Charged and hydrophobic side chains lying close together pose a chemical problem: a binder has to cover the greasy patches without stranding a charge or crowding it against a like one. The site here, on the mRNA-degrading toxin RelE from Bacteroidota, offered such a mixture across helices and a strand, and the binder was a nanobody. All structures and binding changes described here were computed from modelled interfaces, and none was measured.

The target sequence: MSFEIFTIPPFDKQLKALSKMYSSIKRDYDELLTELETDPLIGVAIGNQCRKLRMKISSKNKGKSGGGRVIAYVAISKNSVYLLAIYDKSEKETVSEKEISALLKFIED

The starting nanobody: QVQLQESGGGLVQPGGSLRLSCAASGSISSFNEMGWYRQPPGKQREWVATILQDGVTLYADSVKGRFAISRDNAKNTVYLQMNDLKPEDTAVYYCNARRGISYSWGQGTQVTVSS

Predicted complex (target, then binder):
């Protein structure tokens, strides 16, 4: 049974910002979507049904640390994944519980 | 399965303009994204532009400032306005759409930029 992947407006803004910084972002994002198609539970659980996923940033220098991170809310019972945030790890370590709570409000209605 | 049909390709001189259209067989307001890719002669297909469901647009560096993606939900059509065309823009242009994890692709339309 397949599942759906949704995004929320804050995620879309972050995706646009990354695409302006790194030429590979759309390709890297598409590869992540393909990964989620096969396993919506990739990454590390971080509470509130959310997971933190790694995404490469192919146009970034390979000798540099980090890549992208994606925060996803996984509603298994609804066969749905919501992508909440996407960011460059070198610019942001993680997303706080308070931030996650605010992002989840975009889904509730 | 939604069907996509591109049109508007053709032969144009450098510096010219073309507008590509991608007509969908169903409502495009339900797609998470729609976009344009191109395959230059002898090269791999490459991304050109994307319009997200909320209207956010993304562009490849090679086309920023020259190409504009837009949509008309009433006509179930996505457009690619291509200005200041260059020989390197010569390619078959493909429209695509994603809903959930499913991608649909058009058959492509040829754009040739030659003097």

Residues are numbered sequentially along each chain, without an antibody numbering scheme. In the starting model, the binder's CDR2 loop lay against target Asp12, Leu15 and Lys16. Binder Glu33, in CDR1, joined framework residues around target Lys26, while CDR3 reached target Ser2, Ile5, Leu33 and Glu37. Each candidate was made from the working design, the best so far, and compared with it.

The first candidate combined p.Leu52Phe in CDR2 with p.Ile101Leu in CDR3 and was predicted to be beneficial. Leu52 had packed only on target Asp12, whereas the phenyl ring also reached Leu15 and Tyr29, plausibly covering more hydrophobic surface. Leu101 stayed against target Ser2 and Glu37 but traded Ile5 for Phe3. Elsewhere, binder Glu33 gained a hydrogen bond to target Tyr29. The credit could not be divided, and both mutations entered the working design.

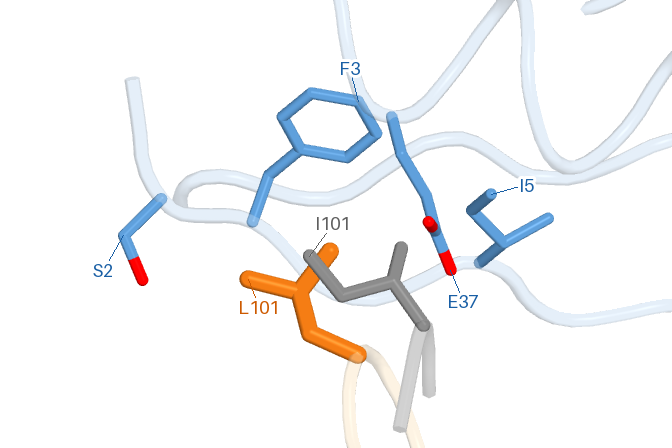
The p.Ile101Leu mutation beside target Ser2, Phe3, Ile5 and Glu37, with the old side chain gray, the new one orange and target residues blue. Only one of the repeated predictions is pictured each time, with dashes for its possible hydrogen bonds; the discussion ignores those that don't recur across predictions.

Pairing p.Thr50Asp in CDR2 with p.Tyr103Asn in CDR3 gave a large predicted loss. Thr50 had packed on target Lys26, and Tyr103 had only grazed target Leu33 and Glu37. An aspartate near a lysine looks attractive on paper, but the complex could not be modelled with confidence, so neither mutation could be singled out. Both were dropped.

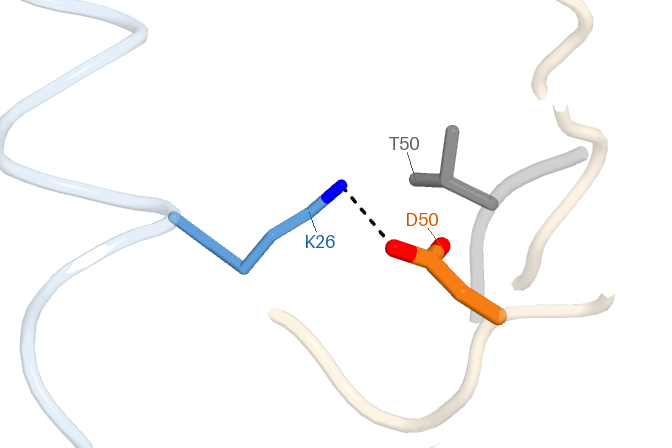
The p.Thr50Asp mutation with target Lys26.

With p.Asp54Ser in CDR2, the nanobody was expected to be a stronger binder. Asp54 had held its negative charge close to that of target Asp12. Serine kept the packing on target Pro9 and hydrogen-bonded to Asp12, apparently turning a repulsion into an attraction. It was carried forward.

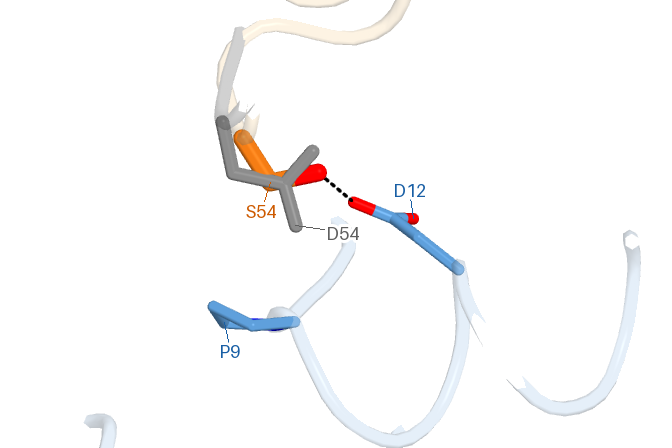
The p.Asp54Ser mutation with target Pro9 and Asp12.

The mutation p.Phe52Thr was predicted to be strongly deleterious. Threonine hydrogen-bonded to target Asp12 but no longer reached Leu15 or Tyr29, and binder Glu33 also lost its hold on Tyr29. The new polar contact was probably poor compensation for the surface the ring had covered, and Phe52 stayed.

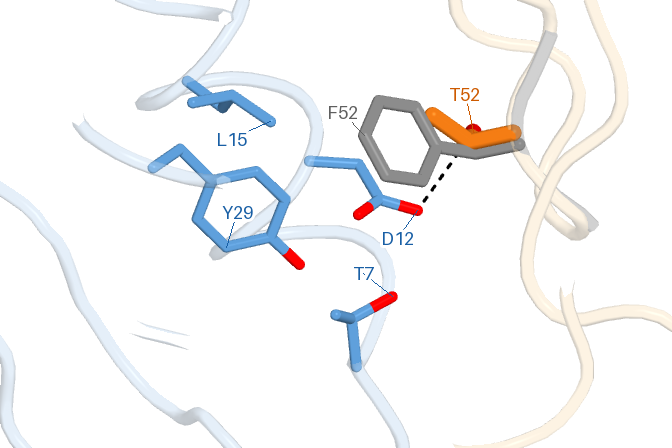
The p.Phe52Thr mutation with target Thr7, Asp12, Leu15 and Tyr29.

Next, p.Gln53Arg in CDR2 was predicted to be neutral. Glutamine had made no consistent contact, while arginine lay against target Phe6, and binder Asn32 gained contacts with target Phe6 and Thr7. Packing on target Tyr29 and Ile5 was lost elsewhere, perhaps cancelling these additions. The working design kept Gln53.

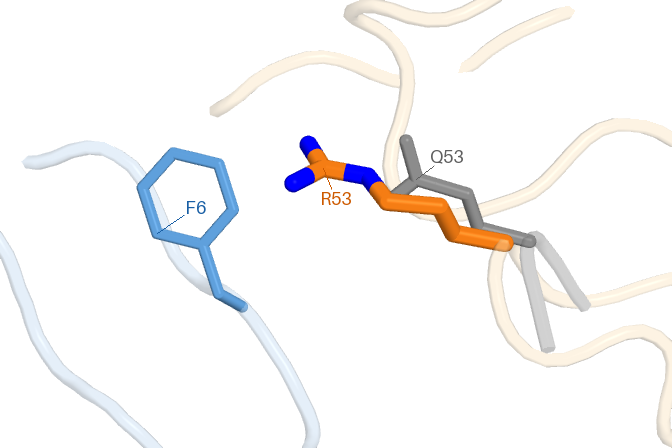
The p.Gln53Arg mutation with target Phe6.

A predicted loss followed from p.Ser54Gly. Glycine gave up both the packing on target Pro9 and the hydrogen bond to Asp12. Since it is as uncharged as serine, the comparison suggested that serine contributed something of its own beyond removing a repulsion. Ser54 was retained.

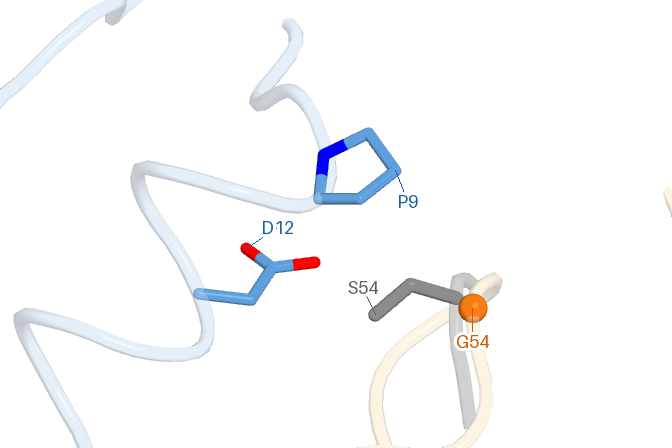
The p.Ser54Gly mutation with target Pro9 and Asp12.

The candidate carrying p.Val56Trp in CDR2 was expected to be a much weaker binder. Valine had rested on target Asp12 and Lys16. With tryptophan, no reliable arrangement of the complex emerged, so there were no new contacts to explain the result, and the mutation was discarded.

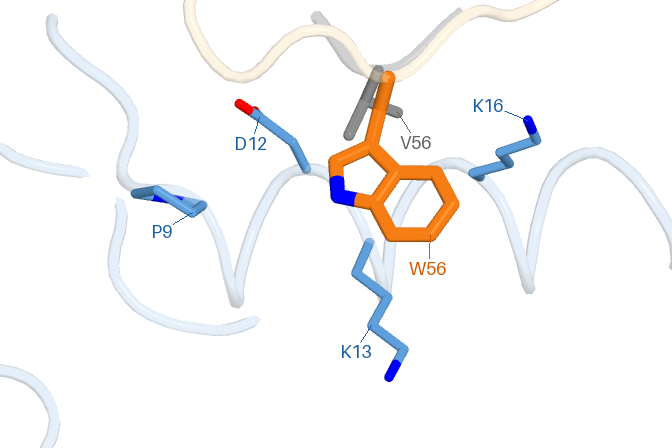
The p.Val56Trp mutation with target Pro9, Asp12, Lys13 and Lys16.

In CDR1, p.Glu33Gln brought a large predicted loss. Glutamate had packed on target Tyr29 and hydrogen-bonded to it, despite sitting near the like charge of target Asp30. Glutamine bonded to target Lys26 instead, and CDR3 lost contacts with target Ile5. The carboxylate seemed to be worth more than the nearby repulsion cost, so it stayed.

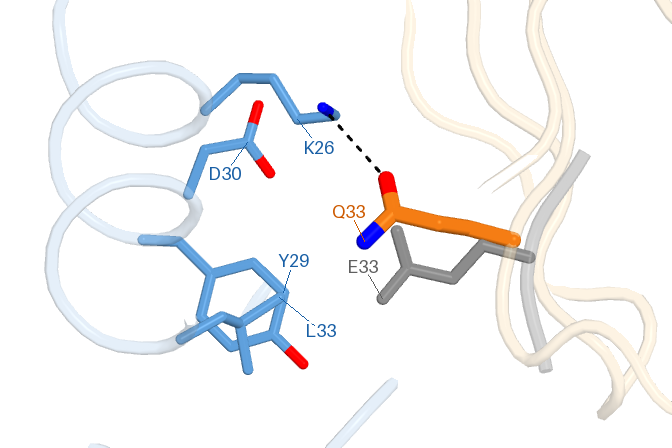
The p.Glu33Gln mutation with target Lys26, Tyr29, Asp30 and Leu33.

At the same position, p.Glu33Asn was also predicted to be strongly deleterious and was rejected. The shorter amide only brushed target Lys26, Tyr29, Asp30 and Leu33, while binder Phe52 lost its packing on target Asp12. Together, the two amides suggested that glutamate's charge mattered, possibly along with its reach.

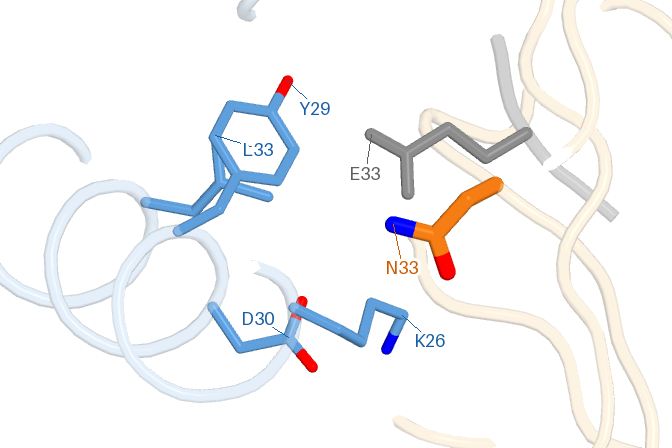
The p.Glu33Asn mutation with target Lys26, Tyr29, Asp30 and Leu33.

For p.Val56Lys, the predicted loss was large. Valine's contacts with target Asp12 and Lys16 gave way to a complex that could not be placed with confidence. A positive charge near target Lys13 and Lys16 might have been unwelcome, though the model could not show this, and charge would not explain the tryptophan result. Val56 remained.

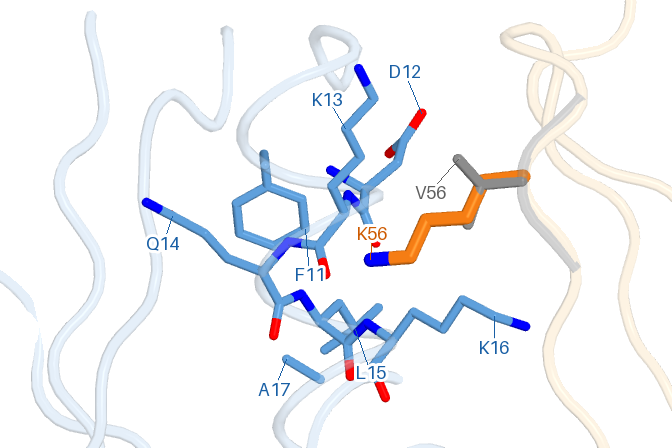
The p.Val56Lys variant laid onto the earlier design's pose, with target residues Phe11 through Ala17.

In CDR3, p.Arg98Tyr was predicted to be neutral. Arginine had hydrogen-bonded to the backbone of target Ile5 and packed on Leu33. Tyrosine kept that packing and bonded to target Glu37 instead, while binder Glu33 switched from target Tyr29 to a salt bridge with Lys26. The exchange looked roughly even and was not adopted.

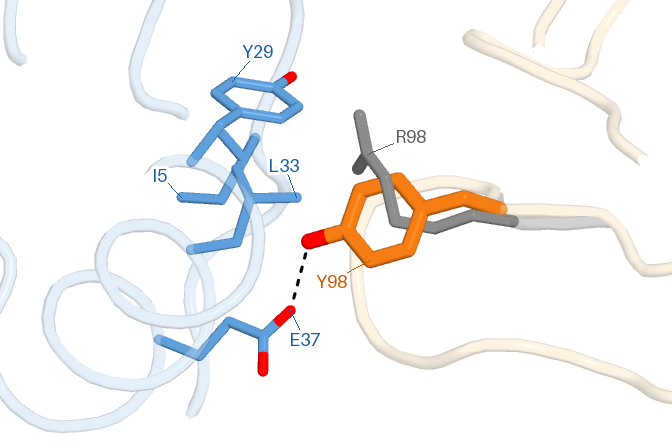
The p.Arg98Tyr mutation with target Ile5, Tyr29, Leu33 and Glu37.

The CDR3 mutation p.Leu101Asn produced a predicted gain. Leucine had packed on target Phe3, Ile5 and Glu37. Asparagine packed on Phe3, Glu4 and Glu37 and added hydrogen bonds to the target's Ser2 side chain and the backbone of Ser2 and Phe3. Nearby, binder Gly100 formed a backbone-to-backbone hydrogen bond with target Ile5, and binder Tyr103 bonded to target Glu37. An amide can satisfy exposed backbone groups as leucine cannot, which probably helped seat the loop along the target's strand. Asn101 joined the working design.

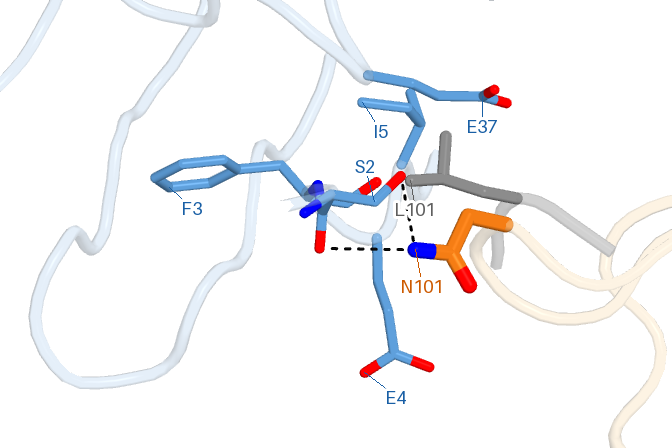
The p.Leu101Asn mutation with target Ser2, Phe3, Glu4, Ile5 and Glu37.

With p.Asn32Lys in CDR1, a weaker binder was expected. Asparagine had made only glancing contact with target Ile5 and Phe6, and lysine packed on Phe6. However, binder Glu33 and Arg98 both lost their hydrogen bonds to target Tyr29, which may have outweighed the addition. The mutation was set aside.

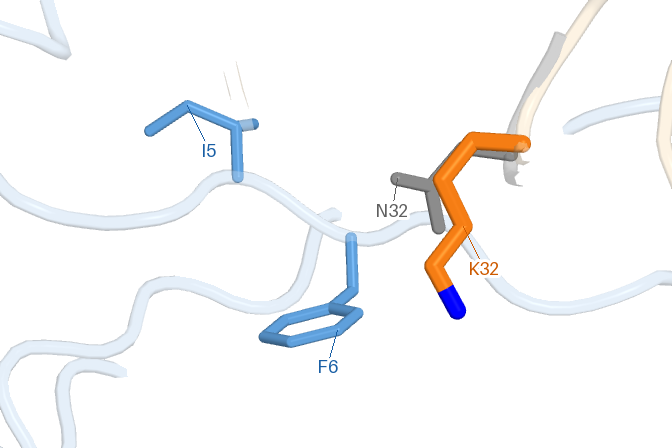
The p.Asn32Lys mutation with target Ile5 and Phe6.

The conservative-looking p.Arg98Lys was predicted to be deleterious. In the working design, arginine hydrogen-bonded to target Tyr29 and the Ile5 backbone while packing on Leu33. Lysine hardly reached target Leu33 or Glu37. Given that uncharged tyrosine had been tolerated earlier, packing combined with hydrogen bonding seemed more important here than positive charge. Arg98 was kept.

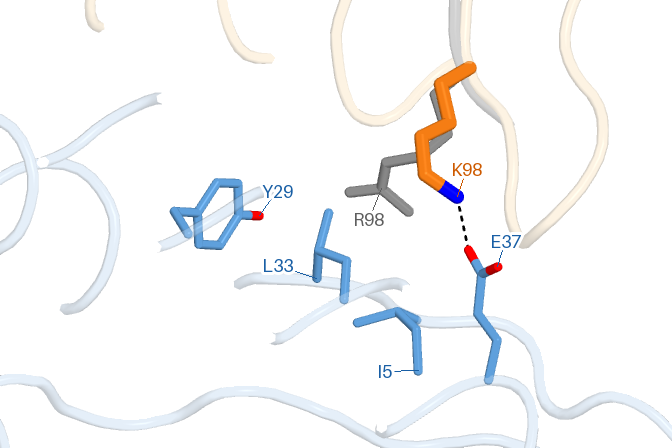
The p.Arg98Lys mutation with target Ile5, Tyr29, Leu33 and Glu37.

Introducing p.Gly100Ile in CDR3 led to a predicted loss. Isoleucine packed on target Ser2 and Glu4, but the backbone hydrogen bond to target Ile5 disappeared, as did binder Glu33's contacts with target Tyr29. A branched side chain may have shifted the loop from its earlier fit, and glycine stayed.

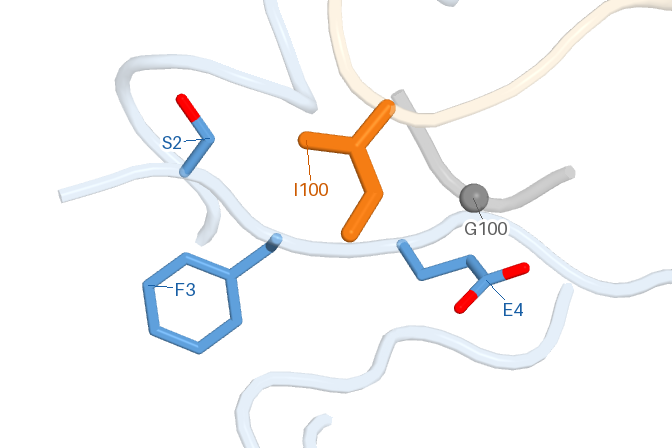
The p.Gly100Ile mutation, with the old binder laid onto the new pose, beside target Ser2, Phe3 and Glu4.

Together, p.Glu33Trp and p.Ser54Asn were predicted to be strongly deleterious. They replaced the side chains that had hydrogen-bonded to target Tyr29 and Asp12, respectively, and no dependable model of the complex resulted. The outcome fitted the earlier sensitivity of both positions but could not be assigned to either. Neither mutation was kept.

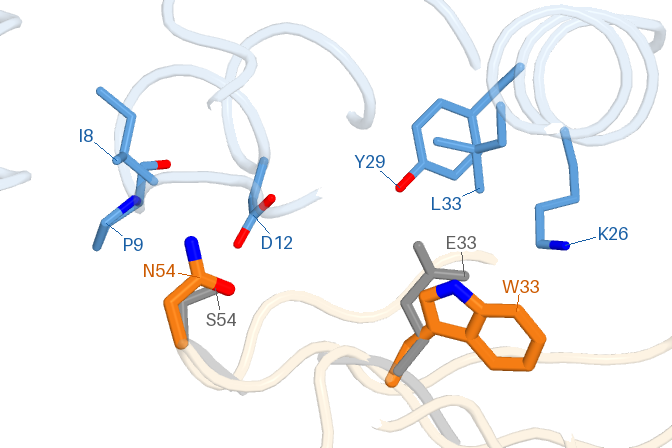
The p.Glu33Trp and p.Ser54Asn variant laid onto the earlier design's pose, with target Ile8, Pro9, Asp12, Lys26, Tyr29 and Leu33.

The candidate with p.Arg98Trp and p.Gly100Lys was expected to be a weaker binder. Tryptophan packed on target Ile5 and Leu33 without arginine's hydrogen bonds. Lysine packed on target Glu4 and preserved the backbone bond to Ile5, showing that this bond did not require glycine. Binder Glu33 again lost target Tyr29. The separate effects were unresolved, and the pair was dropped.

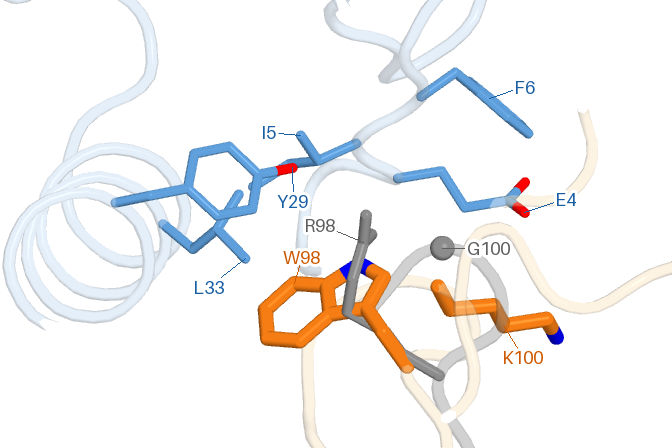
The p.Arg98Trp and p.Gly100Lys mutations with target Glu4, Ile5, Phe6, Tyr29 and Leu33.

The mutation p.Val56Tyr was predicted to be neutral. Valine by then packed on target Asp12, Lys13 and Lys16, and tyrosine kept Asp12 and Lys13. A large ring was therefore tolerated, at least in this later design, so bulk alone was an unconvincing explanation for the tryptophan and lysine results. Val56 was left in place.

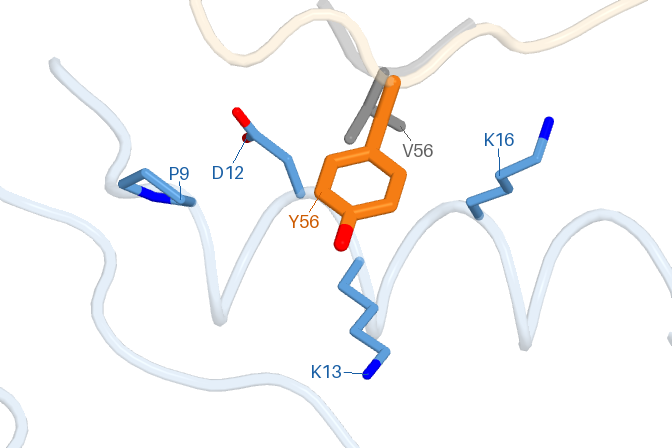
The p.Val56Tyr mutation with target Pro9, Asp12, Lys13 and Lys16.

The best design overall carried p.Leu52Phe, p.Asp54Ser and p.Ile101Asn, the last reached by way of leucine. Its interface was modelled with confidence, and it was expected to be a much stronger binder than the starting nanobody.

Its sequence: QVQLQESGGGLVQPGGSLRLSCAASGSISSFNEMGWYRQPPGKQREWVATIFQSGVTLYADSVKGRFAISRDNAKNTVYLQMNDLKPEDTAVYYCNARRGNSYSWGQGTQVTVSS

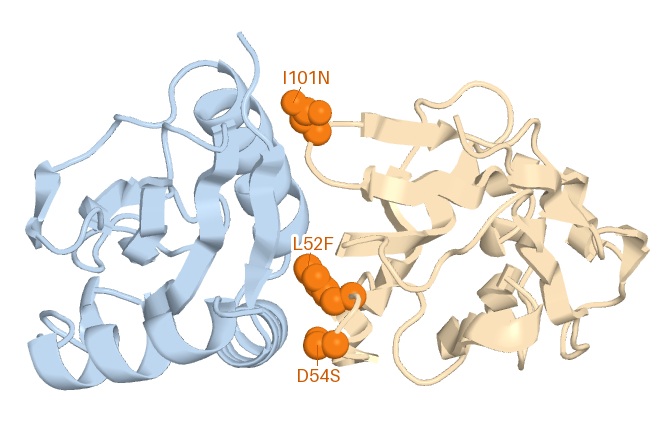
The whole final complex, with the target pale blue, the binder pale orange and the side chains that differ from the start as orange spheres.

Against the target's helices, the predictions favored an aromatic ring at binder position 52, spanning target Asp12, Leu15 and Tyr29, and a small hydroxyl at 54 to bond with Asp12. They favored glutamate at binder position 33, against target Tyr29, and valine or tyrosine at 56. Binder Tyr37, Trp47 and Thr50 met target Lys26, and binder Thr57 and Leu58 met target Lys16, although none of these was tested alone.

Along the target's N-terminal strand, the predictions favored hydrogen bonding to the backbone, with asparagine at binder position 101 and glycine at 100. Position 98 did best with a side chain that both packed on target Leu33 and made a hydrogen bond, as arginine and tyrosine did. The changes to avoid, on these predictions, were an acid or glycine at binder position 54, threonine at 52, amides at 33, tryptophan or lysine at 56, lysine at 32 or 98, and isoleucine at 100.